How does an antibody grip a surface that is partly greasy and partly charged? Our site, on a monooxygenase from the Mycobacterium ulcerans group, mixes hydrophobic side chains on helices and strands with acids, bases and exposed backbone. Covering the hydrophobic parts is favorable, but any polar group that loses its water needs a new partner.

Here is the target: MSAREQHASTTVGIVLMKSEEADGTVAYFTAECPQVRIQDRHTFYLCETEGMIRIPLAEVEEFLGKPLTMSRFLVVMSSYYGRARVEDDAFVITSEMSQLEPASS

And here is the starting antibody Fv: VH: QVQLQQSGPRLVRPSQTLSLTCAISGDSISSSGVFWSWIRQSPSRGLEWLGRTFYFGTWLNDYAVSVKSRITVNPDTSRNQFTLQLNSVTPEDTALYYCARDTDLDYTEIFDYWGQGTLVTVSS VL: QSALTQPASVSGSPGQSITISCTGTSSDVKKLRGVSWYQQHPDKAPKVLLYDYSKRLSGVSSRFSGSKSGNTASLTISGLQAEDQADYHCSSYLSATTYVFGGGTKLTVL

Here is the predicted structure of the unmutated complex.
């Protein structure tokens, strides 16, 4: 049984277009979220992990060095995969795995 | 240009749900970079932001902590409008309710277009 | 309670200048995403005048100016006119779920 058969349903990810906002977000991930895998694809970053990505905008601001609103941040995010929500001052993406489980017994 | 037109009942009984509608003309509810908010104004609290809806790959919501257990803001893309539902109201929810468009301008959030306001009274 | 404090009222005569203050706590000033100012005439919705402390929206008279000093933002109206009589509100976006408005200032033109 291959490992790939169980992987795709729990992975979450975002695509950030290259910008100072994206550089700040990547700096935040590098410092605080070592589980997030970051790929530099020249014009964008692909950031992936298992289960959840949480992006607290106030903490990204510390790496960006200027204010960051949700509106400003979302201009930079070209796509994501997973279930998105806004929680307090954070953009959050979780896996969709829990909604696919069948009813038990 | 952009206009927000409000409608809905002006009298609501305690413990029931306050429901208001905001119709948008001159813009699309699905426009990128804008958010669709409800704000209320009362003598005791002044202006108070309640919550918003916006589109980013899916419909997302953002609610003030003070009301987040009772509030729902829903888009209706087919009618280009959004609604406020505030559950379990009390007389303290009596206020002038506004819908507004919010956007980021040079790293500052502003409410650049407002509805005409709807005075909602909560009493038995 | 609001993190932004405004005087309840100010007054001035036509032609004078007046200033309305909007003060945050020291921690709130650190968290402010710029301050915006709104004018609200009786029975009308607020209308944004300034954003990011001092930047005017298109069509807003240069008689309206803004500044920041420490934890206080200020709105100054020069050459006061009768039509300036209104309520004035400051606001800031503190987080994704926290918009805050000052308590408002009633400007009376005598």
């Amino acid at each position: 049984m291959s490992a790939r058969e169980q992987h795709a349903s729990t992975t979450v990810g975002i695509v950030l277009m290259k910008s100072e906002e994206a550089d700040g977000t990547v700096a935040y991930f590098t410092a605080e979220c070592p589980q997030v895998r970051i790929q530099d694809r020249h014009t964008f970053y692909l950031c992936e992990t298992e289960g959840m990505i949480r992006i607290p905008l106030a903490e990204v601001e510390e790496f960006l060095g200027k204010p960051l609103t949700m509106s400003r941040f979302l201009v930079v995010m070209s796509s994501y995969y997973g279930r998105a929500r806004v929680e307090d001052d954070a953009f959050v993406i979780t896996s969709e795995m829990s909604q696919l489980e069948p009813a038990s017994s | 240009q952009v206009q927000l037109q409000q409608s809905g009942p002006r009298l609501v009984r305690p413990s029931q749900t306050l429901s208001l509608t905001c119709a948008i003309s001159g813009d699309s509810i699905s426009s990128s970079g804008v958010f669709w908010s409800w704000i209320r104004q009362s003598p005791s609290r002044g202006l108070e932001w309640l919550g918003r809806t916006f589109y980013f790959g899916t419909w997302l919501n953002d609610y003030a902590v003070s009301v987040k257990s009772r509030i729902t803001v829903n888009p209706d893309t087919s009618r280009n409008q959004f609604t406020l539902q505030l559950n379990s109201v009390t007389p303290e929810d009596t206020a002038l309710y506004y819908c507004a468009r919010d956007t980021d301008l040079d790293y500052t959030e502003i409410f650049d277009y407002w509805g005409q306001g709807t005075l909602v009274t909560v009493s038995s | 309670q609001s993190a932004l404090t405004q005087p309840a009222s100010v007054s001035g005569s036509p032609g004078q200048s007046i200033t309305i203050s909007c003060t945050g706590t020291s921690s709130d000033v650190k968290k402010l995403r710029g301050v915006s100012w709104y004018q609200q005439h009786p029975d009308k919705a607020p209308k944004v005048l300034l954003y990011d402390y001092s930047k005017r929206l298109s069509g807003v008279s240069s008689r309206f100016s803004g500044s920041k000093s420490g934890n206080t933002a200020s709105l100054t109206i020069s050459g006061l006119q009768a039509e300036d009589q209104a309520d004035y509100h400051c606001s800031s976006y503190l987080s994704a779920t926290t918009y805050v408005f000052g308590g408002g200032t009633k400007l009376t033109v005598l």

Every structure and outcome we discuss is a computer prediction, with nothing measured at the bench. Numbering runs sequentially along each chain, without an antibody scheme. Antibody residues carry the label VH or VL, and unlabelled residues belong to the target.

At the start, VH Phe35, VH Phe54 and VH Phe56 cover the patch around Met70 and Leu74. CDR-H3 meets Thr69 and Arg72, VL Arg33 pairs with Glu61, and CDR-L3 reaches Asp89. Each design is made from the best one so far, which we call the template.

## Design 1

We begin with VH Phe56Ala and VH Gly57Gln in CDR-H2, plus VL Tyr99Gln in CDR-L3. The design ranks better and becomes the template. The alanine gives up the ring's packing against Met77, Tyr80 and Phe91, but keeps Leu74 and its backbone hydrogen bond to Tyr80. The new VH glutamine lies against Ser79 and Tyr80 and bonds to the Tyr80 backbone, which may repay the loss. VL position 99 has no lasting contact either way.

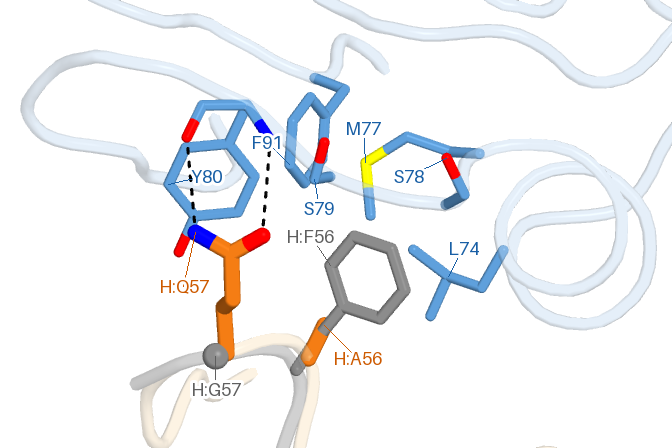
VH Phe56Ala and VH Gly57Gln, with old side chains in gray, new ones in orange, and target residues including Leu74, Ser79 and Tyr80 in blue. The close-ups each come from a single predicted structure, whose polar contacts are dashed; a bond that most other predictions lack is treated as absent in the text.

## Design 2

VH Ser32Lys in CDR-H1 with VL Ala96Tyr in CDR-L3 leaves the ranking about level, so the template stays. The lysine reaches the backbone of Val75 and Met77. The tyrosine finds Ala58 and Glu59, but forfeits alanine's contact with Leu57 and its backbone bonds to Met70 and Asp89. Gains and losses seem to cancel.

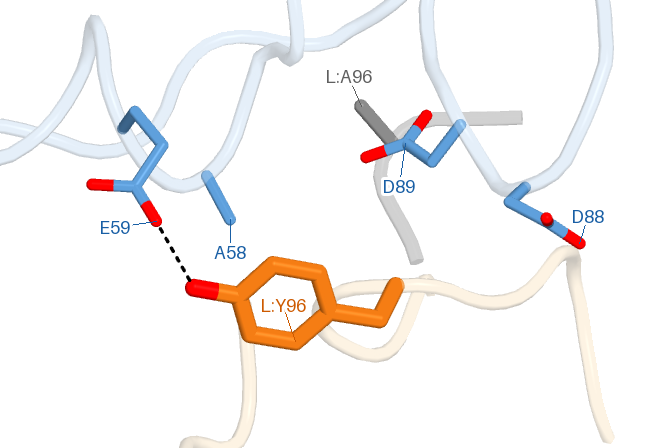
VL Ala96Tyr near Ala58, Glu59 and Asp89, with the old binder laid onto the new pose.

## Design 3

Combining VH Phe54Val and VH Leu60Asp in CDR-H2 with VH Tyr107Leu in CDR-H3 is predicted to weaken binding greatly. No reliable complex emerges, so we reason from the template. There, VH Phe54 covers Met70 and Leu74, while VH Tyr107 rests on Lys66 and Arg72 and bonds to Glu20 and Glu21. Smaller aliphatic side chains probably cannot replace those rings.

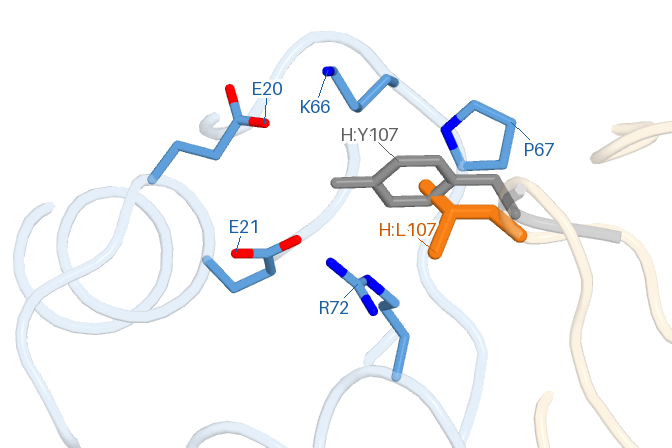
VH Tyr107Leu laid onto the template's pose, near Glu20, Glu21, Lys66 and Arg72.

## Design 4

With VH Phe54Gly, VH Ala56Val and, in CDR-L1, VL Arg33Thr, the design ranks far worse, and its placement is uncertain. Glycine removes the ring over Met70 and Leu74, and threonine cannot keep the salt bridge to Glu61. Either could matter, as could the branched valine beside Leu74.

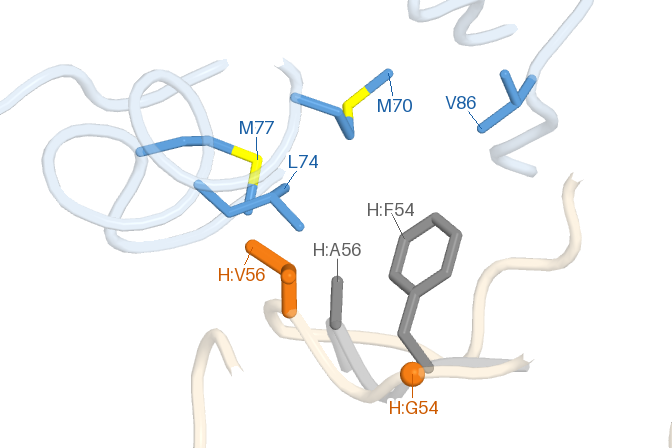
VH Ala56Val and VH Phe54Gly laid onto the template's pose, near Met70, Leu74 and Met77.

## Design 5

Next come VH Phe35His in CDR-H1 and VL Ser95Lys in CDR-L3, and the pair ranks worse. Histidine keeps Met70 and Ser71 but loses Leu74, suggesting that a smaller, polar ring suits this patch less well. The lysine only grazes Ala58, and neighboring VL Ala96 loses its backbone bond with Met70.

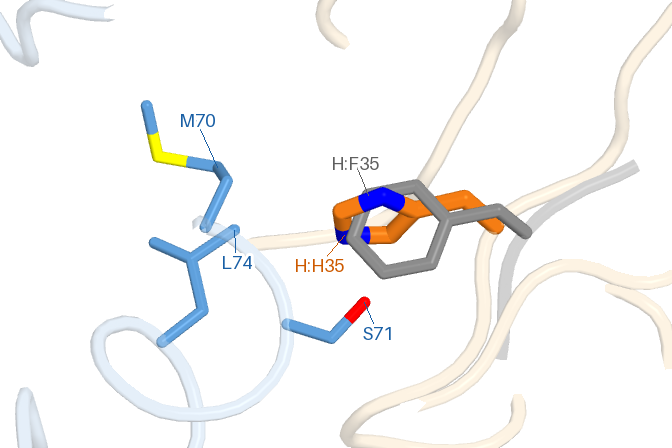
VH Phe35His beside Met70, Ser71 and Leu74.

## Design 6

VH Phe54His, VH Leu60Phe and VL Ser95Tyr together are predicted to weaken binding sharply. Without a dependable structure, we can only suggest why. Histidine brings polarity to Met70 and Leu74, while the other new rings may crowd places where the template only brushes the target, near Val86 and Asp89.

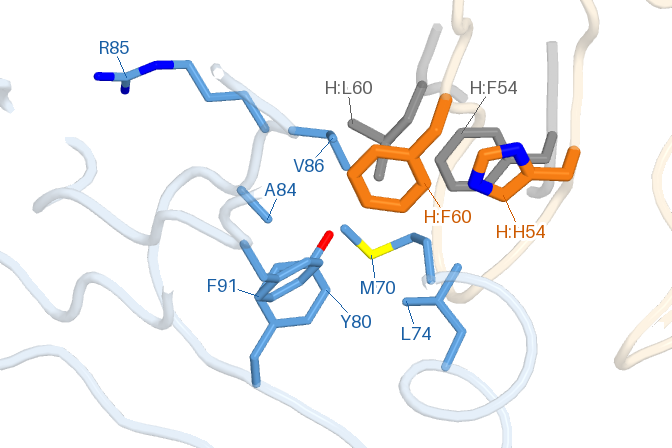
VH Leu60Phe and VH Phe54His with Met70, Leu74, Val86 and Phe91.

## Design 7

Pairing VH Tyr107Phe with VL Arg33Asn gives a worse ranking. Stripped of its hydroxyl, the ring still lies on Arg72, but loses Lys66 and the hydrogen bonds to Glu20 and Glu21. The short, neutral asparagine drops the Glu61 salt bridge and only skims Pro67. Both polar losses plausibly contribute.

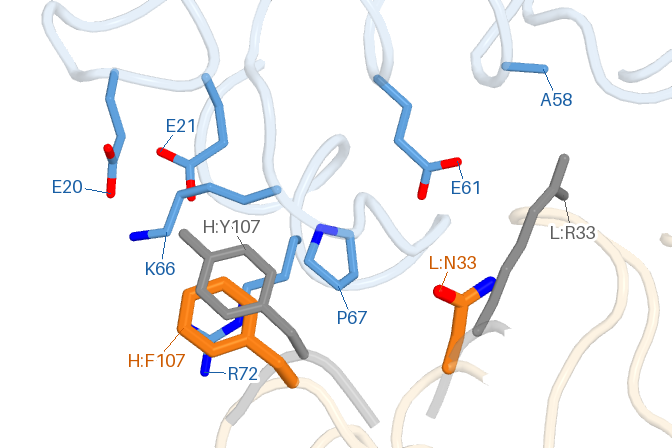
VH Tyr107Phe and VL Arg33Asn with Glu20, Glu21, Glu61 and Arg72.

## Design 8

Now take VH Asp104Arg in CDR-H3 and VL Tyr93Ile in CDR-L3. This design ranks far worse and yields no trustworthy pose. In the template, both positions touch Thr69, and the aspartate also sits against Arg72. An arginine there would put like charges together, a likely penalty, though we cannot separate it from the isoleucine's effect.

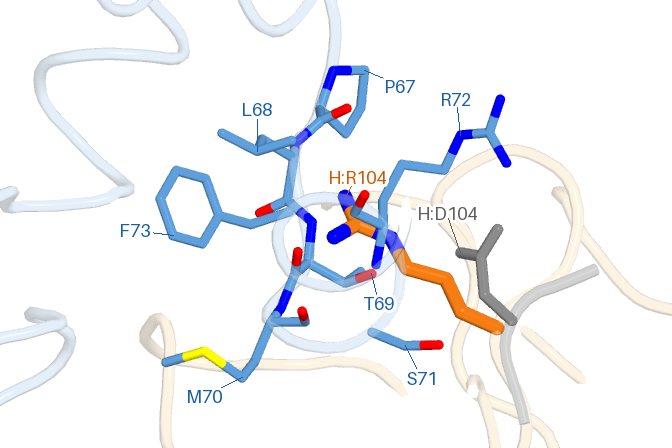
VH Asp104Arg laid onto the template's pose, near Thr69 and Arg72.

## Design 9

For VH Gln57Leu, VH Glu109His and VL Thr97Tyr, the prediction is much weaker binding, with no settled arrangement. Leucine lacks the amide that can bond to the Tyr80 backbone, and histidine removes a CDR-H3 acid beside Thr69. The tyrosine may be too large for threonine's place against Met70 and Asp89.

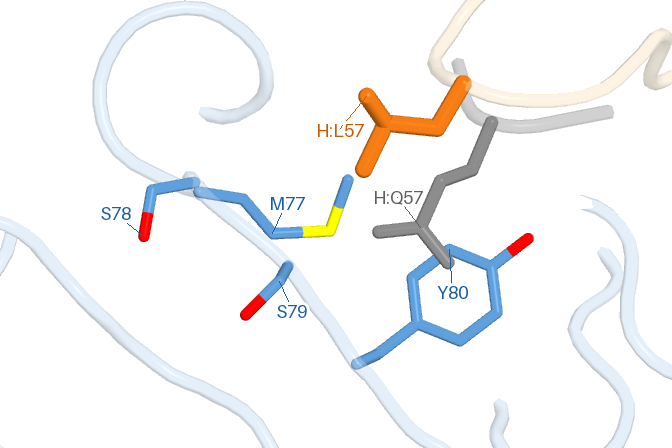
VH Gln57Leu beside Met77, Ser78, Ser79 and Tyr80.

## Design 10

VH Ser32Lys and VL Ala96Tyr return, now with VL Tyr93Glu. The combination is predicted to strengthen binding and becomes the template. The lysine bonds to the Met77 backbone. VL Tyr96 spreads over Leu57, Ala58, Glu61 and Asp89, bonding to Glu61 and keeping the backbone bond to Asp89, while VL Arg33 gains a bond to the Leu68 backbone.

Only VL Tyr93Glu separates this from Design 2, so it makes the difference in this background, although it hardly reaches Thr69. Perhaps removing the old ring lets the loop seat the new one better.

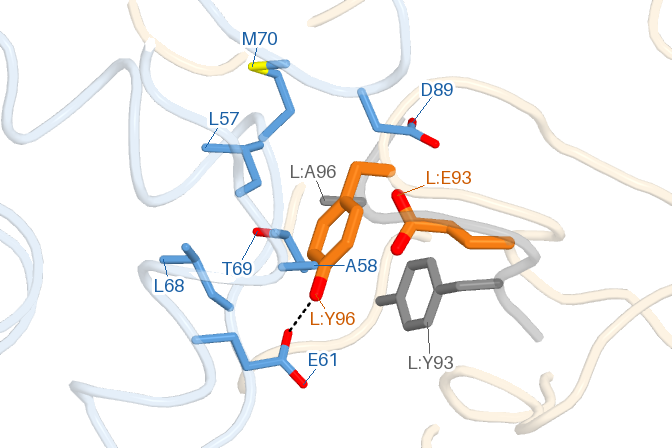
VL Ala96Tyr and VL Tyr93Glu with Leu57, Ala58, Glu61, Thr69 and Asp89.

## Design 11

Introducing VH Gly33Met, VL Ser95Phe and VL Tyr96Lys makes the design rank far worse. In CDR-H1, methionine reaches Val75, but glycine's backbone bond to Ser71 disappears. Phenylalanine trades serine's bond to Asp89 for contact with Ala58. The lysine merely brushes Asp88 and Asp89, so complementary charge appears a poor substitute for tyrosine's broad packing.

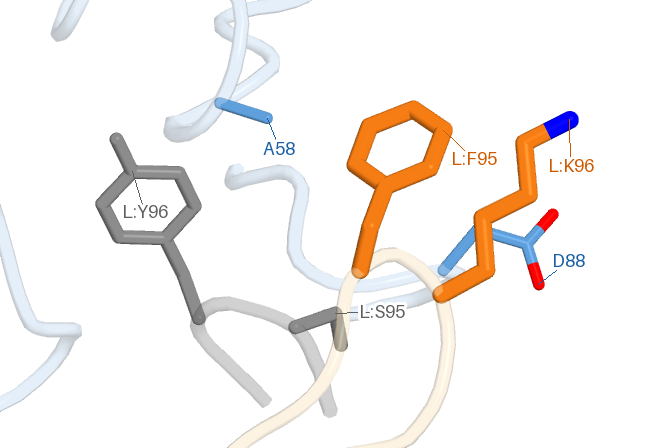
VL Tyr96Lys and VL Ser95Phe near Ala58 and Asp88, with the old binder laid onto the new pose.

## Design 12

VL Arg33Trp with VL Thr97Gly is predicted to weaken binding greatly. Tryptophan lies against Lys66 and Pro67, but gives up the Glu61 salt bridge and the bond to the Leu68 backbone. Glycine keeps the backbone bond to Asp89 and loses the side-chain one. The new packing apparently cannot make up for these polar links.

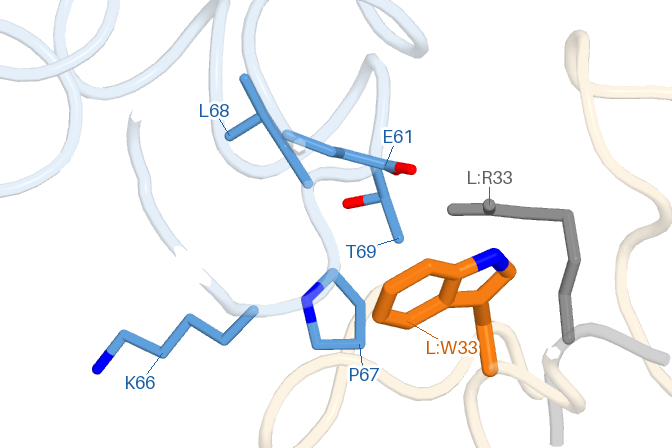
VL Arg33Trp with Glu61, Lys66, Pro67 and Leu68.

## Design 13

With VH Phe35Leu and VH Leu60Val, the design ranks worse. Leucine still touches Met70, Ser71 and Leu74, and valine settles against Ala84 and Arg85, so the local contacts do not explain the result. Farther off, VL Tyr96 loses its hold on Asp89, which may contribute.

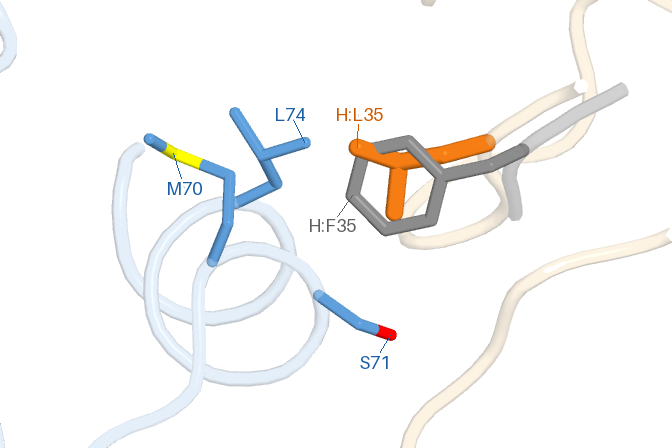
VH Phe35Leu beside Met70, Ser71 and Leu74.

## Design 14

Here VH Phe35His and VH Tyr107Phe join VL Arg33Glu. The result ranks far worse, and the antibody cannot be placed with confidence. Glutamate would face Glu61, probably turning attraction into repulsion. The other mutations make the ring beside Leu74 polar and remove the hydroxyl available to Lys66.

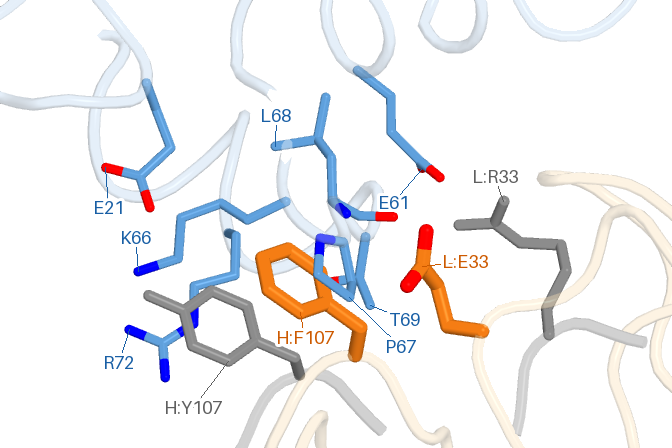
VH Tyr107Phe and VL Arg33Glu laid onto the template's pose, near Glu61, Lys66 and Arg72.

## Design 15

VL Tyr53Phe and VL Leu57Ile in CDR-L2, together with VL Tyr96His, are predicted to weaken binding. Neither CDR-L2 position engages the target steadily, before or after, so suspicion falls on the histidine. It loses Leu57, Ala58 and Glu61, and neighboring VL Ser95 and VL Thr97 lose their side-chain bonds to Asp89.

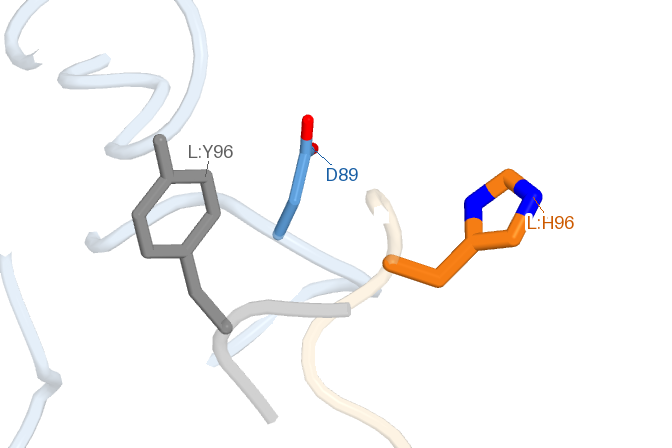
VL Tyr96His near Asp89, with the old binder laid onto the new pose.

## Design 16

VH Ser31Thr in CDR-H1 and VH Thr103Ser in CDR-H3 rank better together, and both enter the template. One adds a methyl group where there is no lasting target contact, and the other removes one and ends a glancing contact with Ser71. The contacts do not explain this gain.

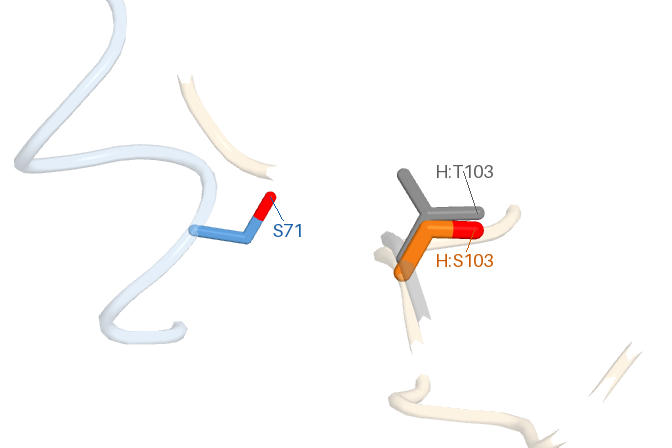
VH Thr103Ser near Ser71.

## Design 17

The set VH Leu60Tyr, VH Asp104Gln and VL Thr97Asn ranks far worse, leaving no reliable complex to inspect. Neutral glutamine cannot keep aspartate's salt bridge to Arg72. Asparagine may disturb the bonding to Asp89, and tyrosine may crowd the strand around Val86.

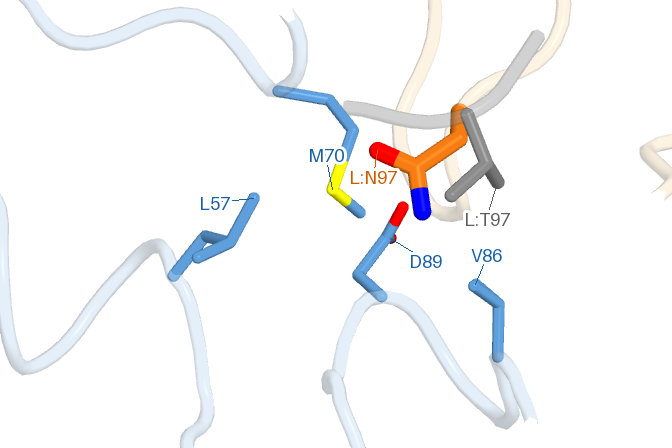
VL Thr97Asn laid onto the template's pose, near Met70, Val86 and Asp89.

## Design 18

Making VH Lys32Val, VH Phe35Tyr and VL Thr97Tyr is predicted to weaken binding severely, and the pose is unresolved. Valine's side chain cannot bond to the Met77 backbone. The VH tyrosine would push a hydroxyl toward the hydrophobic patch, and the VL tyrosine may be too bulky beside Asp89.

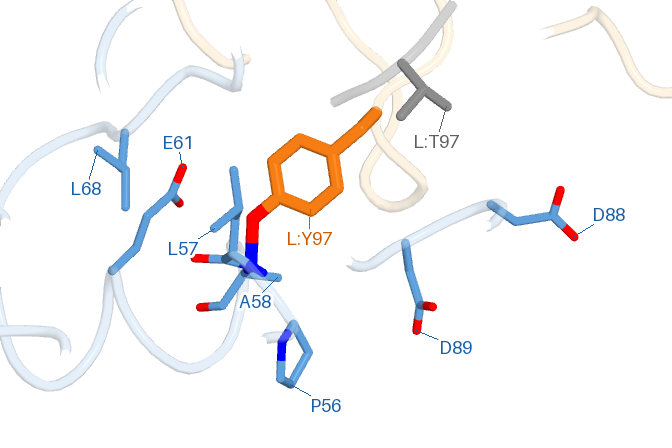
VL Thr97Tyr with Leu57, Ala58, Asp88 and Asp89.

## What the target asks for

The best design overall is Design 16, which ranks far better than the start and has a confidently predicted interface. In VH it carries Ser31Thr, Ser32Lys, Phe56Ala, Gly57Gln and Thr103Ser, and in VL it carries Tyr93Glu, Ala96Tyr and Tyr99Gln.

Its sequence is: VH: QVQLQQSGPRLVRPSQTLSLTCAISGDSISTKGVFWSWIRQSPSRGLEWLGRTFYAQTWLNDYAVSVKSRITVNPDTSRNQFTLQLNSVTPEDTALYYCARDSDLDYTEIFDYWGQGTLVTVSS VL: QSALTQPASVSGSPGQSITISCTGTSSDVKKLRGVSWYQQHPDKAPKVLLYDYSKRLSGVSSRFSGSKSGNTASLTISGLQAEDQADYHCSSELSYTTQVFGGGTKLTVL

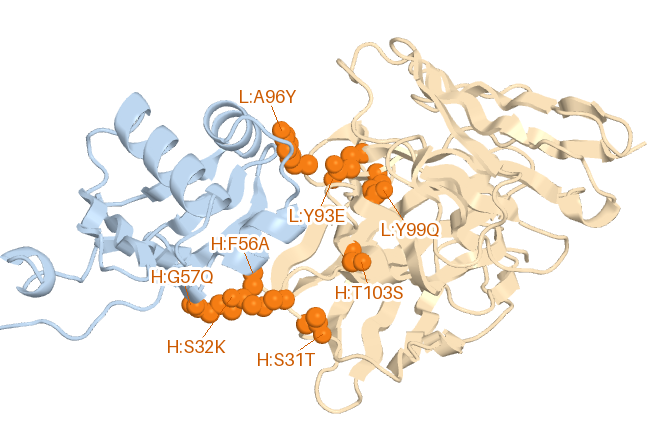
The final complex, with the target in pale blue, the binder in pale orange, and side chains that differ from the start as orange spheres.

Because the mutations come in groups, most single-position preferences remain inferences. On the hydrophobic patch around Met70 and Leu74, the predictions favor phenylalanine at VH 35 and VH 54. Beside it, they favor hydrogen bonds to exposed backbone, from VH Lys32 to Met77 and from VH Gln57 to Tyr80, with small neighbors at VH Gly33 and VH Ala56.

Among the charged residues, they favor matched partners: VH Asp104 for Arg72, VL Arg33 for Glu61, and the ring and hydroxyl of VH Tyr107 for Lys66 and Arg72. In CDR-L3, they favor VL Tyr96 across Leu57, Ala58 and Glu61, accompanied by VL Glu93, while the small hydroxyl side chains of VL Ser95 and VL Thr97 hold Asp89.

The predictions argue against shrinking the central phenylalanines or making them polar, neutralizing or reversing the paired charges, and adding bulky rings at VH 60, VL 95 or VL 97.